Tuning a minibinder against a Spirosoma DUF4160 protein

The target is a DUF4160 domain-containing protein from an unclassified Spirosoma: MPTYFILSAWRYFARSYDLVYEPCHVHAQKGSRKLCKYWVFADGTIELADSKGLTKRELSTISAVISQEIETIKEAYESYCRQNRIAINYKTRRTIR

The starting binder has 76 residues: SRIYKMTAKSDLEMAEQISKVRKENGFTPSEPIIEKEDSSIVILFGKRKDGTIFKVIQDKKDKSKFTIEIIPPSEQ

Computed backbone of the complex, before any changes:
């Protein structure tokens, strides 16, 4: 299970099993009760996929941290995919007006 | 080795400061290495091709305080 980084007790990671079937994503977890998931788009933007036990402020901070470190996350994801012969795949964003 | 003693008011500020020091010292995003997380103080973010380690240590009692260490192979 690739961990991208840890910051102030939050673990930012992807689930290795999920990367076989899903586009690039980031979970952020603190303890057993706070977990969220963000999709990563090819342009480096992100979108909340799911959350449990987090406040709006916590989600806002996590979103900003992921965005600040997005190049590190994309490179770690792509390196993991190359090493494990997994196709590199990013979520496709629908057009928004 | 080079040591930066820093403070941050938020996780975002800490990430921004870490990223800046990483860039200033020639580390690229392609080298994230995480060795230890359960000590709550030591986070290893990277290693250059020359073996130099970029290490972040957060103070256990005051989470606003952290240290960044750049450790060349000769000091490892």
């Amino acid at each position: 299970m690739p961990t991208y980084f840890i910051l102030s007790a939050w673990r930012y990671f992807a689930r290795s099993y999920d990367l076989v079937y899903e586009p690039c994503h980031v979970h952020a977890q603190k303890g057993s009760r706070k977990l969220c998931k963000y999709w990563v788009f090819a342009d480096g933007t992100i979108e909340l996929a799911d959350s449990k036990g987090l406040t709006k402020r916590e989600l806002s901070t996590i979103s900003a941290v992921i965005s600040q470190e997005i190049e590190t996350i994309k490179e770690a994801y792509e390196s993991y995919c190359r090493q494990n012969r997994i196709a590199i795949n990013y979520k496709t964003r629908r057009t928004i007006r | 080795s080079r040591i930066y003693k820093m403070t941050a008011k938020s996780d975002l500020e800490m990430a921004e400061q870490i990223s800046k020091v990483r860039k200033e010292n020639g580390f690229t995003p392609s080298e994230p290495i995480i060795e230890k997380e359960d000590s709550s103080i030591v986070i290893l973010f990277g290693k250059r091709k020359d073996g130099t380690i970029f290490k972040v240590i957060q103070d256990k009692k005051d989470k606003s305080k952290f240290t960044i260490e750049i450790i060349p192979p000769s000091e490892q």

The site combines two kinds of target surface. One is a pair of strand segments, Y4 to L7 and W10 to R11, joined by a loop at S8 and A9. The other is a largely polar helical face running from T61 to S79.

All structures and binding effects here are computed estimates that only experiments could confirm. Each candidate was made by mutating the running best, initially the starting binder, for which no reliable placement on the target emerged.

Candidate 1. M14N+S30R+E37Y changed one position in the binder's first helix and two in loops, none with known contacts. The variant seemed, in the prediction, to bind less strongly than the running best. It also lacked a reliable placement, so no contact could explain the loss.

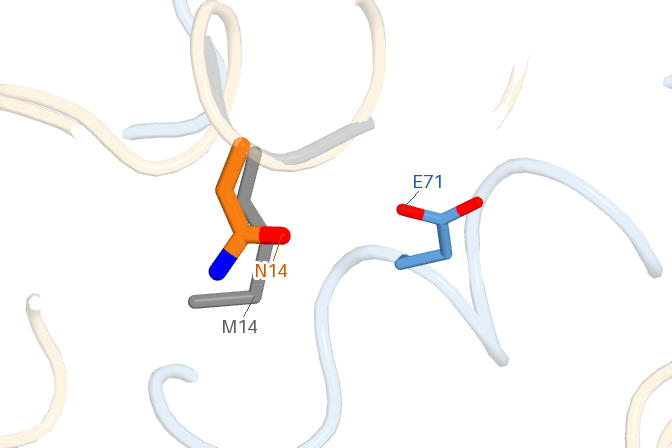
M14N near target E71, with the old binder overlaid on the new pose; in close-ups the old side chain is gray, the new one orange and target residues blue. Only one of the repeated predictions is pictured each time, with dashes for its possible hydrogen bonds; the text goes by what most predictions agree on, which may be fewer bonds.

Candidate 2. L12M exchanged a branched hydrophobic side chain in the first helix, its partners unknown, for a more flexible one. The computed outcome was a less stable complex. The binder's position stayed uncertain, leaving the cause open.

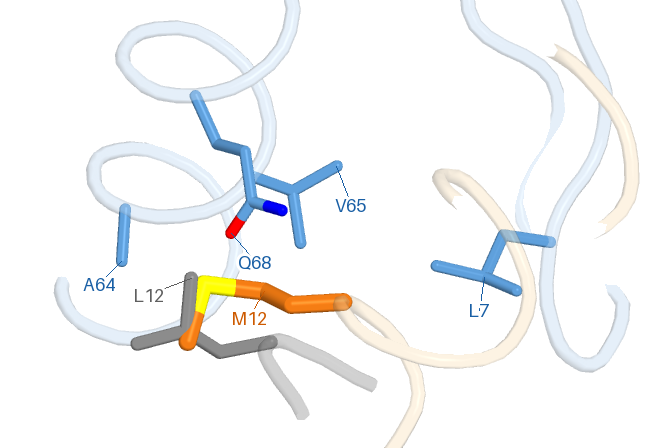
L12M with target L7, A64, V65 and Q68.

Candidate 3. E16D+I18L shortened an acid and moved a branch point, both in the first helix and both without assigned contacts. This yielded a looser predicted binder, still with no settled pose. Aspartate suits helices less well than glutamate, but neither mutation was tested alone.

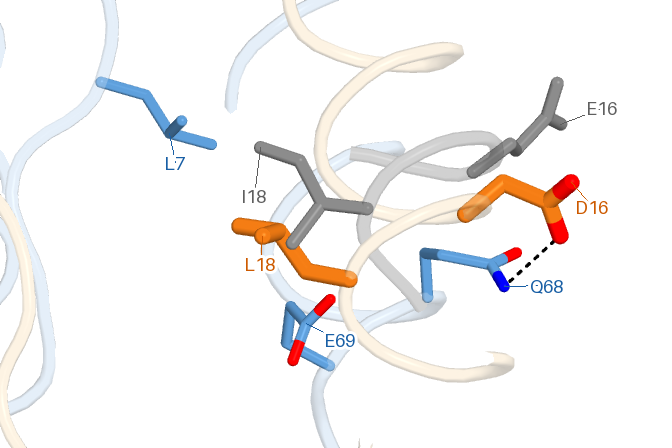
E16D+I18L with target L7, Q68 and E69.

Candidate 4. P29D+I34H+E37K altered two loop positions and one in the second strand, again with no contacts to go on. With these mutations, modelled binding appeared diminished. No dependable interface formed, and the starting binder remained the running best.

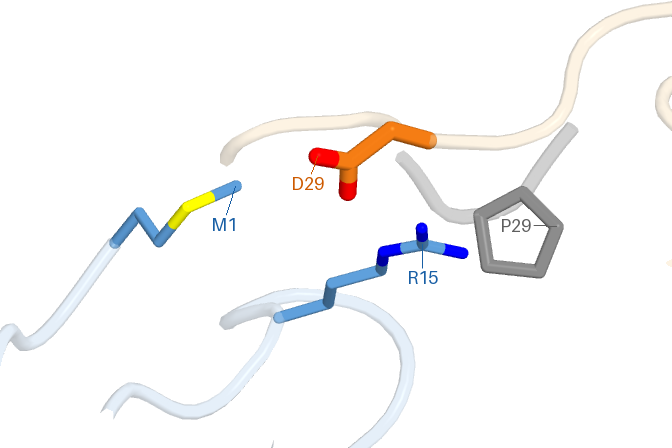
P29D near target M1 and R15, with the old binder overlaid on the new pose.

Candidate 5. E31S+K36E+K63Y replaced two charged loop residues and reversed a charge in the second strand, all with unknown partners. Predicted affinity rose sharply, and all three were carried forward. The binder now had a defined pose: Y63 rested against target S8 and A9, S31 grazed target A76, and E36 made no consistent contact. An aromatic ring covering that small-residue loop is a plausible anchor, though the gain belonged to the trio.

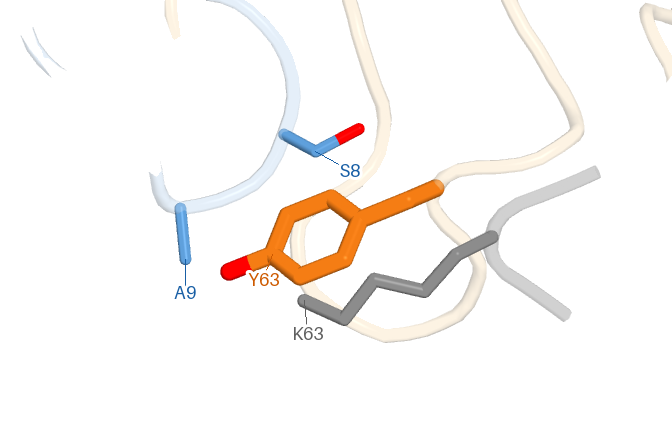
K63Y with target S8 and A9.

Candidate 6. M14F+P32Y+L44N changed binder M14, which lay against target L7, P32, which lay against target Y4, and L44, a third-strand residue with no lasting contact. The variant was predicted to bind far less strongly, and the defined pose was lost. Two bulky rings may have crowded the interface, or asparagine may have unsettled the binder's sheet.

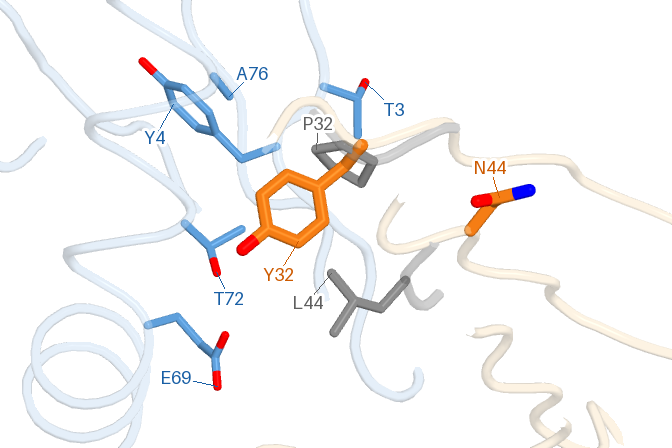
P32Y+L44N overlaid on the earlier pose, with target T3, Y4, E69, T72 and A76.

Candidate 7. P29G+I34M replaced a loop proline that packed against target E71 and E75, and a strand isoleucine that brushed target I6. The pair destabilized the modelled complex. G29 only skimmed target E75, and M34 only skimmed target T3. Glycine gives up the ring's packing surface and rigidity, which may account for part of the loss.

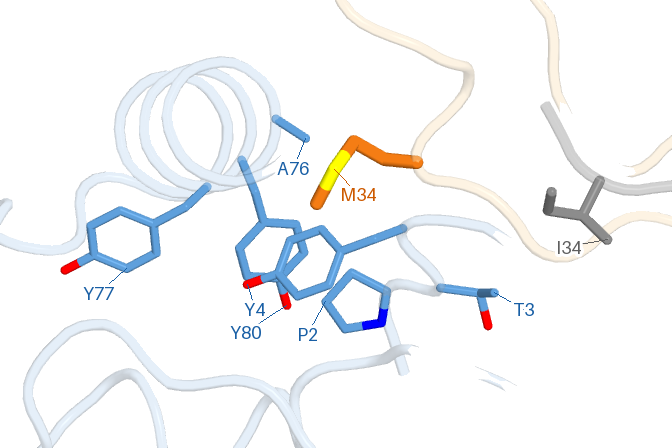
I34M with target T3, Y4, A76 and Y77, the old binder overlaid on the new pose.

Candidate 8. Y63P removed the tyrosine covering target S8 and A9. It yielded a much looser binder in the prediction. P63 still met target S8 but no longer reached A9. This single mutation suggested that the large ring mattered, although proline could also have distorted the binder's loop.

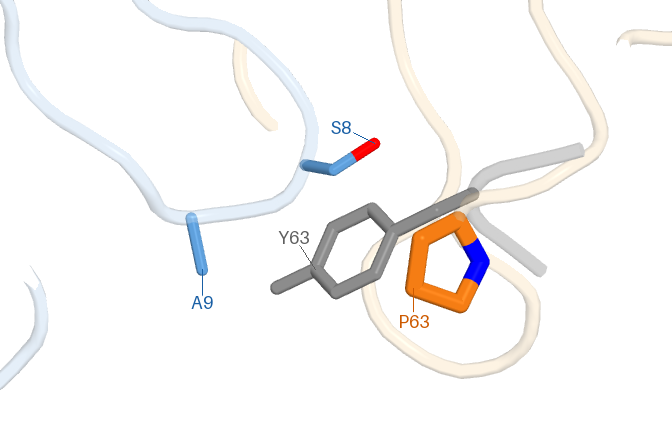
Y63P with target S8 and A9.

Candidate 9. R22T shortened a first-helix arginine that formed a salt bridge with target E69 and a hydrogen bond to target T72. Computed binding was greatly diminished. T22 held no stable contact, and binder P29 left target E71. Binder P32 gained packing on target T3 and binder I43 a backbone hydrogen bond with target I6, but these did not compensate. The acidic target helix probably calls for arginine's reach and charge.

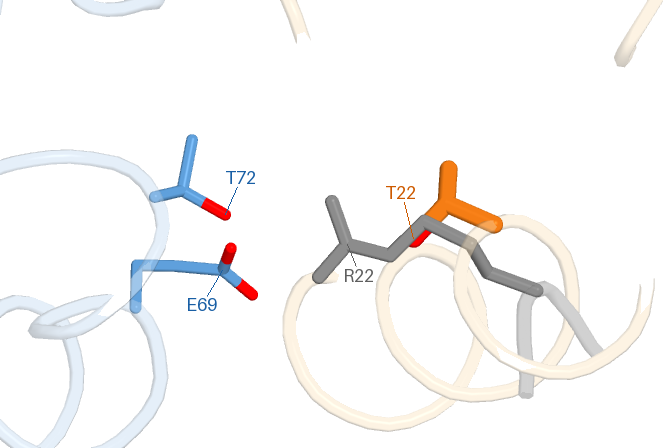
R22T with target E69 and T72.

Candidate 10. R22V+S31D changed the same arginine, partner of target E69 and T72, along with the serine grazing target A76. Expected affinity fell steeply, and the binder could no longer be placed reliably. Valine cannot form a salt bridge, which fit the threonine result. An aspartate near target E75 may have added repulsion.

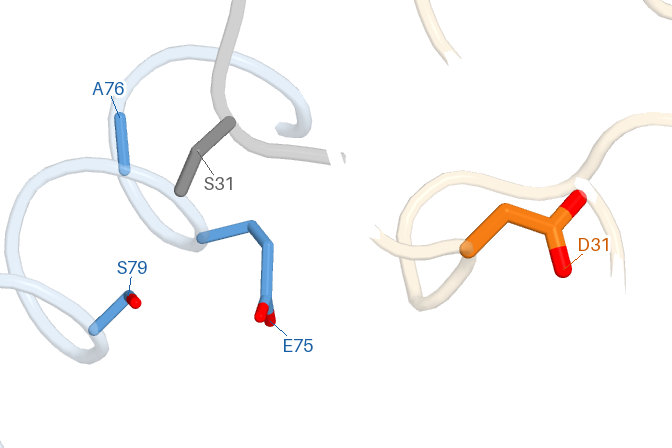
S31D overlaid on the earlier pose, with target E75, A76 and S79.

Candidate 11. E16K+S30I reversed the charge of a helix residue lying against target Q68 and replaced a loop serine that lightly touched target T72 and E75. The variant was predicted to bind more strongly and became the running best. K16 still lay against target Q68, while I30 had no persistent contact. Binder I43 gained a backbone hydrogen bond with target I6, and binder P29 lost target E71. Lysine may better suit a helix carrying target E69 and E71, though it formed no salt bridge and was not tested alone.

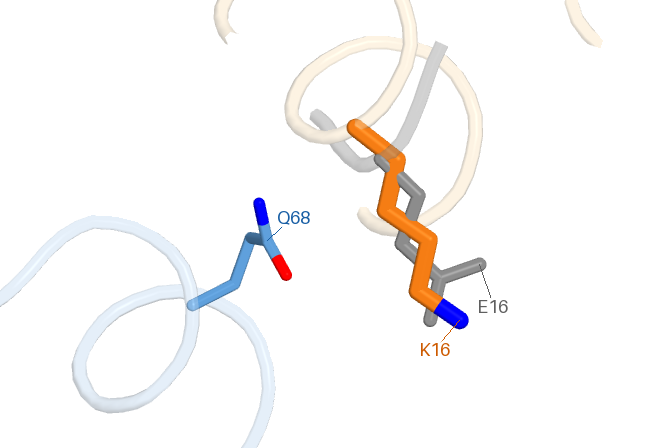
E16K with target Q68.

Candidate 12. L44I moved a branch point in the third strand, where leucine made only glancing contact with target Y4 and F5. It greatly stabilized the computed complex and was carried forward. I44 itself had no regular target contact. Elsewhere, binder S19 gained a hydrogen bond to target Q68, R22 formed its salt bridge with target E69, and P29 returned to target E71. Binder D11, L12 and A15 lost packing on target L7, Q68 and E69, respectively. Isoleucine favors strands, so it may have firmed up the sheet and shifted how the binder sat.

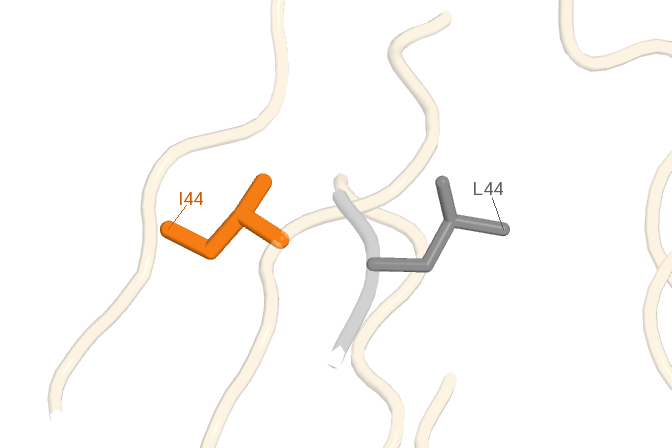
L44I, with the old binder overlaid on the new pose and no target residue close enough to draw.

Candidate 13. S19N+R22Q changed the helix residues that hydrogen-bonded to target Q68 and ion-paired with target E69. The result was a far looser predicted binder with no reliable pose. Glutamine is polar but neutral, so this again pointed toward a need for arginine, although the larger residue at 19 may have contributed.

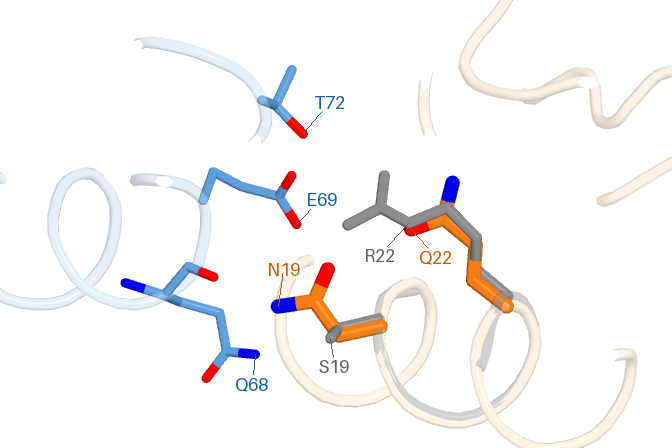
S19N+R22Q overlaid on the earlier pose, with target Q68, E69 and T72.

Candidate 14. L12V+V21M+Q58I changed binder L12, which sat against target A64 and V65, V21, which had no consistent contact, and fourth-strand Q58, which hydrogen-bonded to the backbone of target I6 and S8. Modelled binding appeared much diminished. V12 shifted to target T61 and A64, M21 found no partner, and I58 leaned on target L7 without those hydrogen bonds. Binder R22 gained a hydrogen bond to target T72 as P29 lost its packing there. The contacts suggested positions 12 and 58 as causes but could not separate them.

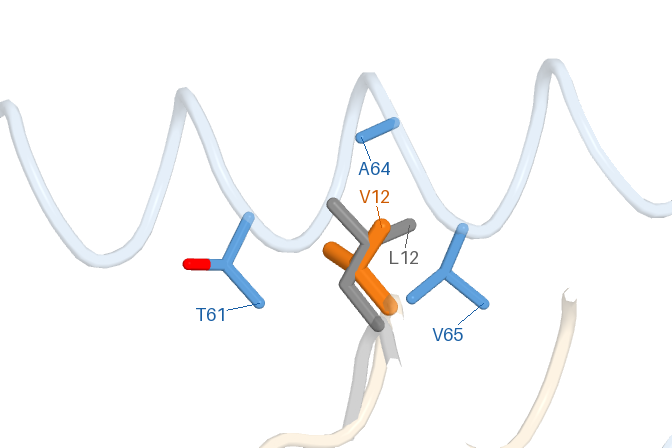
L12V with target T61, A64 and V65.

Candidate 15. L12V alone trimmed the leucine on target A64 and V65. Predicted affinity was sharply lowered. Valine kept both partners, but the binder's S19–Q68 hydrogen bond, R22–E69 salt bridge and P29–E71 packing with the target disappeared. Binder A15 and S19 met target E69 instead, and R22 bonded to target T72. Leucine's length may hold the two helices at the spacing that the original polar pairs need.

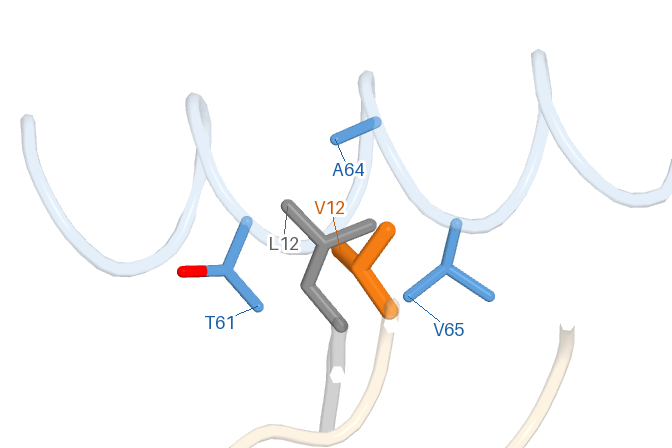
L12V with target T61, A64 and V65.

Candidate 16. I41V removed one methyl group from a third-strand residue resting on target I6. The variant seemed to bind far less strongly in the model. V41 still touched target I6, but binder P29 lost target E71 and T72, while binder D11, A15 and P32 picked up target L7, E69 and Y4, respectively. A poorer hydrophobic fit may have let the binder shift, though the local contacts hardly explain so large a loss.

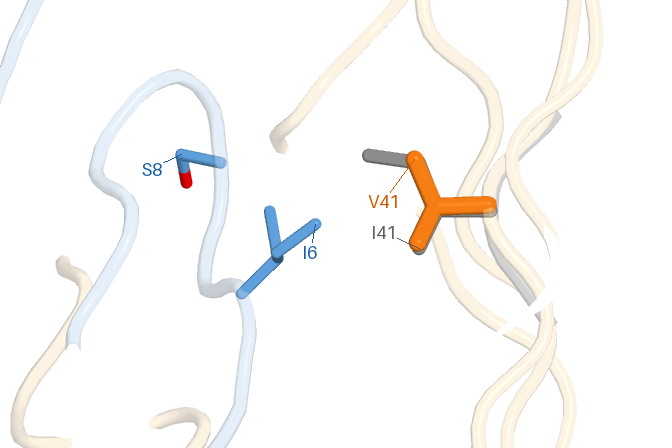
I41V with target I6 and S8.

Candidate 17. K16H+P29H put histidines in place of the lysine on target Q68 and the proline on target E71 and T72. The predicted complex was strongly destabilized. H16 only brushed target Q68 and E69, and H29 moved to target E75. Binder S19, S31 and P32 lost their hold on the target helix, even as I43, I44 and Q58 gained contacts around the target strand. Those gains apparently could not make up for a loosened helix contact.

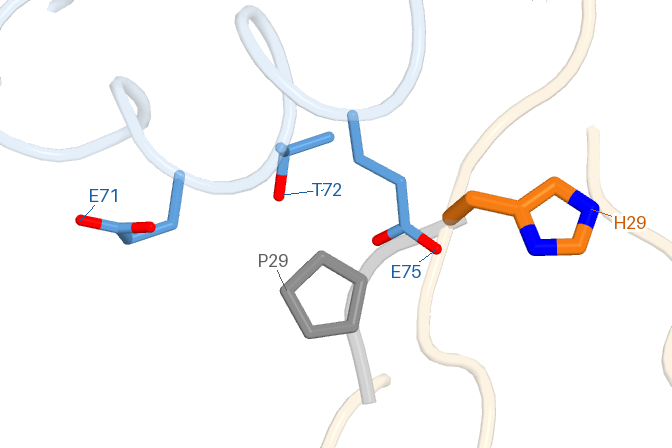
P29H with target E71, T72 and E75.

Candidate 18. Q58I alone replaced the glutamine bonded to the backbone of target I6 and S8. It yielded a looser predicted binder, though the drop was smaller than for candidate 14. I58 rested on target L7, while binder P29 lost target T72 and binder I43 lost target I6. Exposed backbone groups need a polar partner, and hydrophobic packing was probably an inadequate substitute.

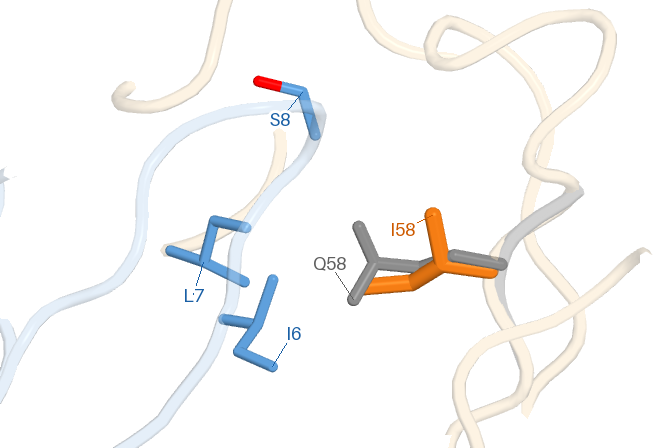
Q58I with target I6, L7 and S8.

Candidate 19. I43Y+Y63I enlarged the strand residue on target I6 and shrank the loop residue on target S8 and A9. Computed binding was much weaker. Y43 merely grazed target I6 and L7, and I63 merely grazed target S8. Binder P29, I34 and E36 lost packing on target E71, F5 and I6, respectively. As with proline, a smaller residue at 63 failed to cover A9, and the ring at 43 may have been too bulky.

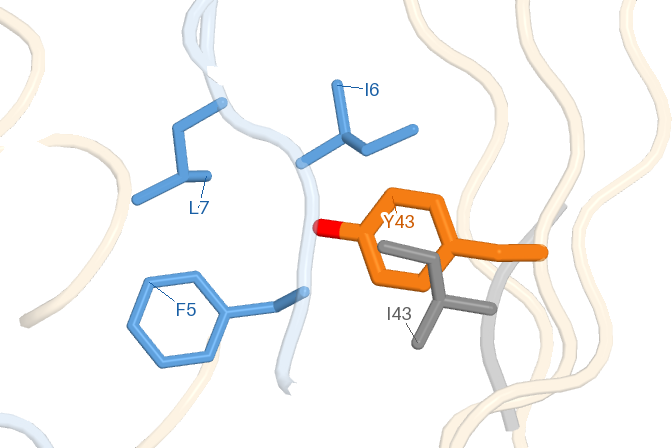
I43Y with target F5, I6 and L7.

The best design overall was candidate 12, carrying E16K+S30I+E31S+K36E+L44I+K63Y: SRIYKMTAKSDLEMAKQISKVRKENGFTPISPIIEEEDSSIVIIFGKRKDGTIFKVIQDKKDYSKFTIEIIPPSEQ

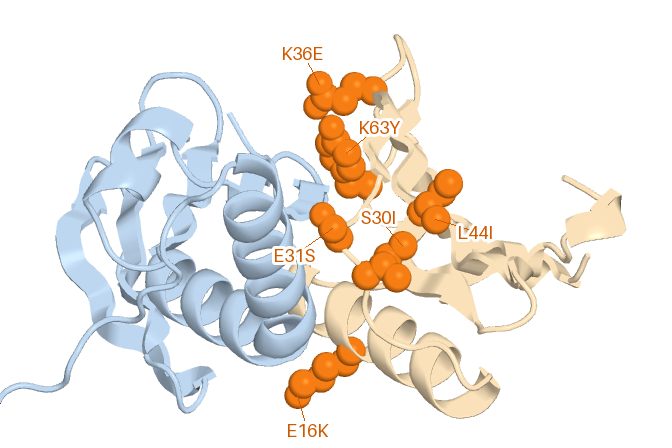
The final complex, with the target pale blue, the binder pale orange and side chains that differ from the start as orange spheres.

This design had a confidently modelled interface and was predicted to bind far better than the start. The predictions favor a binder that grips the target's strand and helix together.

On the strand side, they favor hydrophobic cover with polar edges. Binder I41 and I43 packed on target I6, I34 on target T3 and F5, and F45 on target F5 and T72. Binder E36 touched target I6 and formed a salt bridge with target R11, while D11 hydrogen-bonded to target S8. Position 58 appears to need a polar side chain for the target backbone, and 63 a broad ring over target S8 and A9.

On the helix side, they favor a full-length leucine at 12 against target A64 and V65, and arginine at 22 for target E69. Binder K16 and S19 engaged target Q68, and the compact P29, S31 and P32 lay along target E71, T72 and A76, though these positions were only changed in combination. Behind the interface, strand-friendly isoleucine was preferred to leucine at 44.

The predictions argue against trimming L12 or I41 to valine, removing the charge at 22, making 58 hydrophobic or giving up the ring at 63. Even a mutation that kept its own contacts could disturb others across the interface.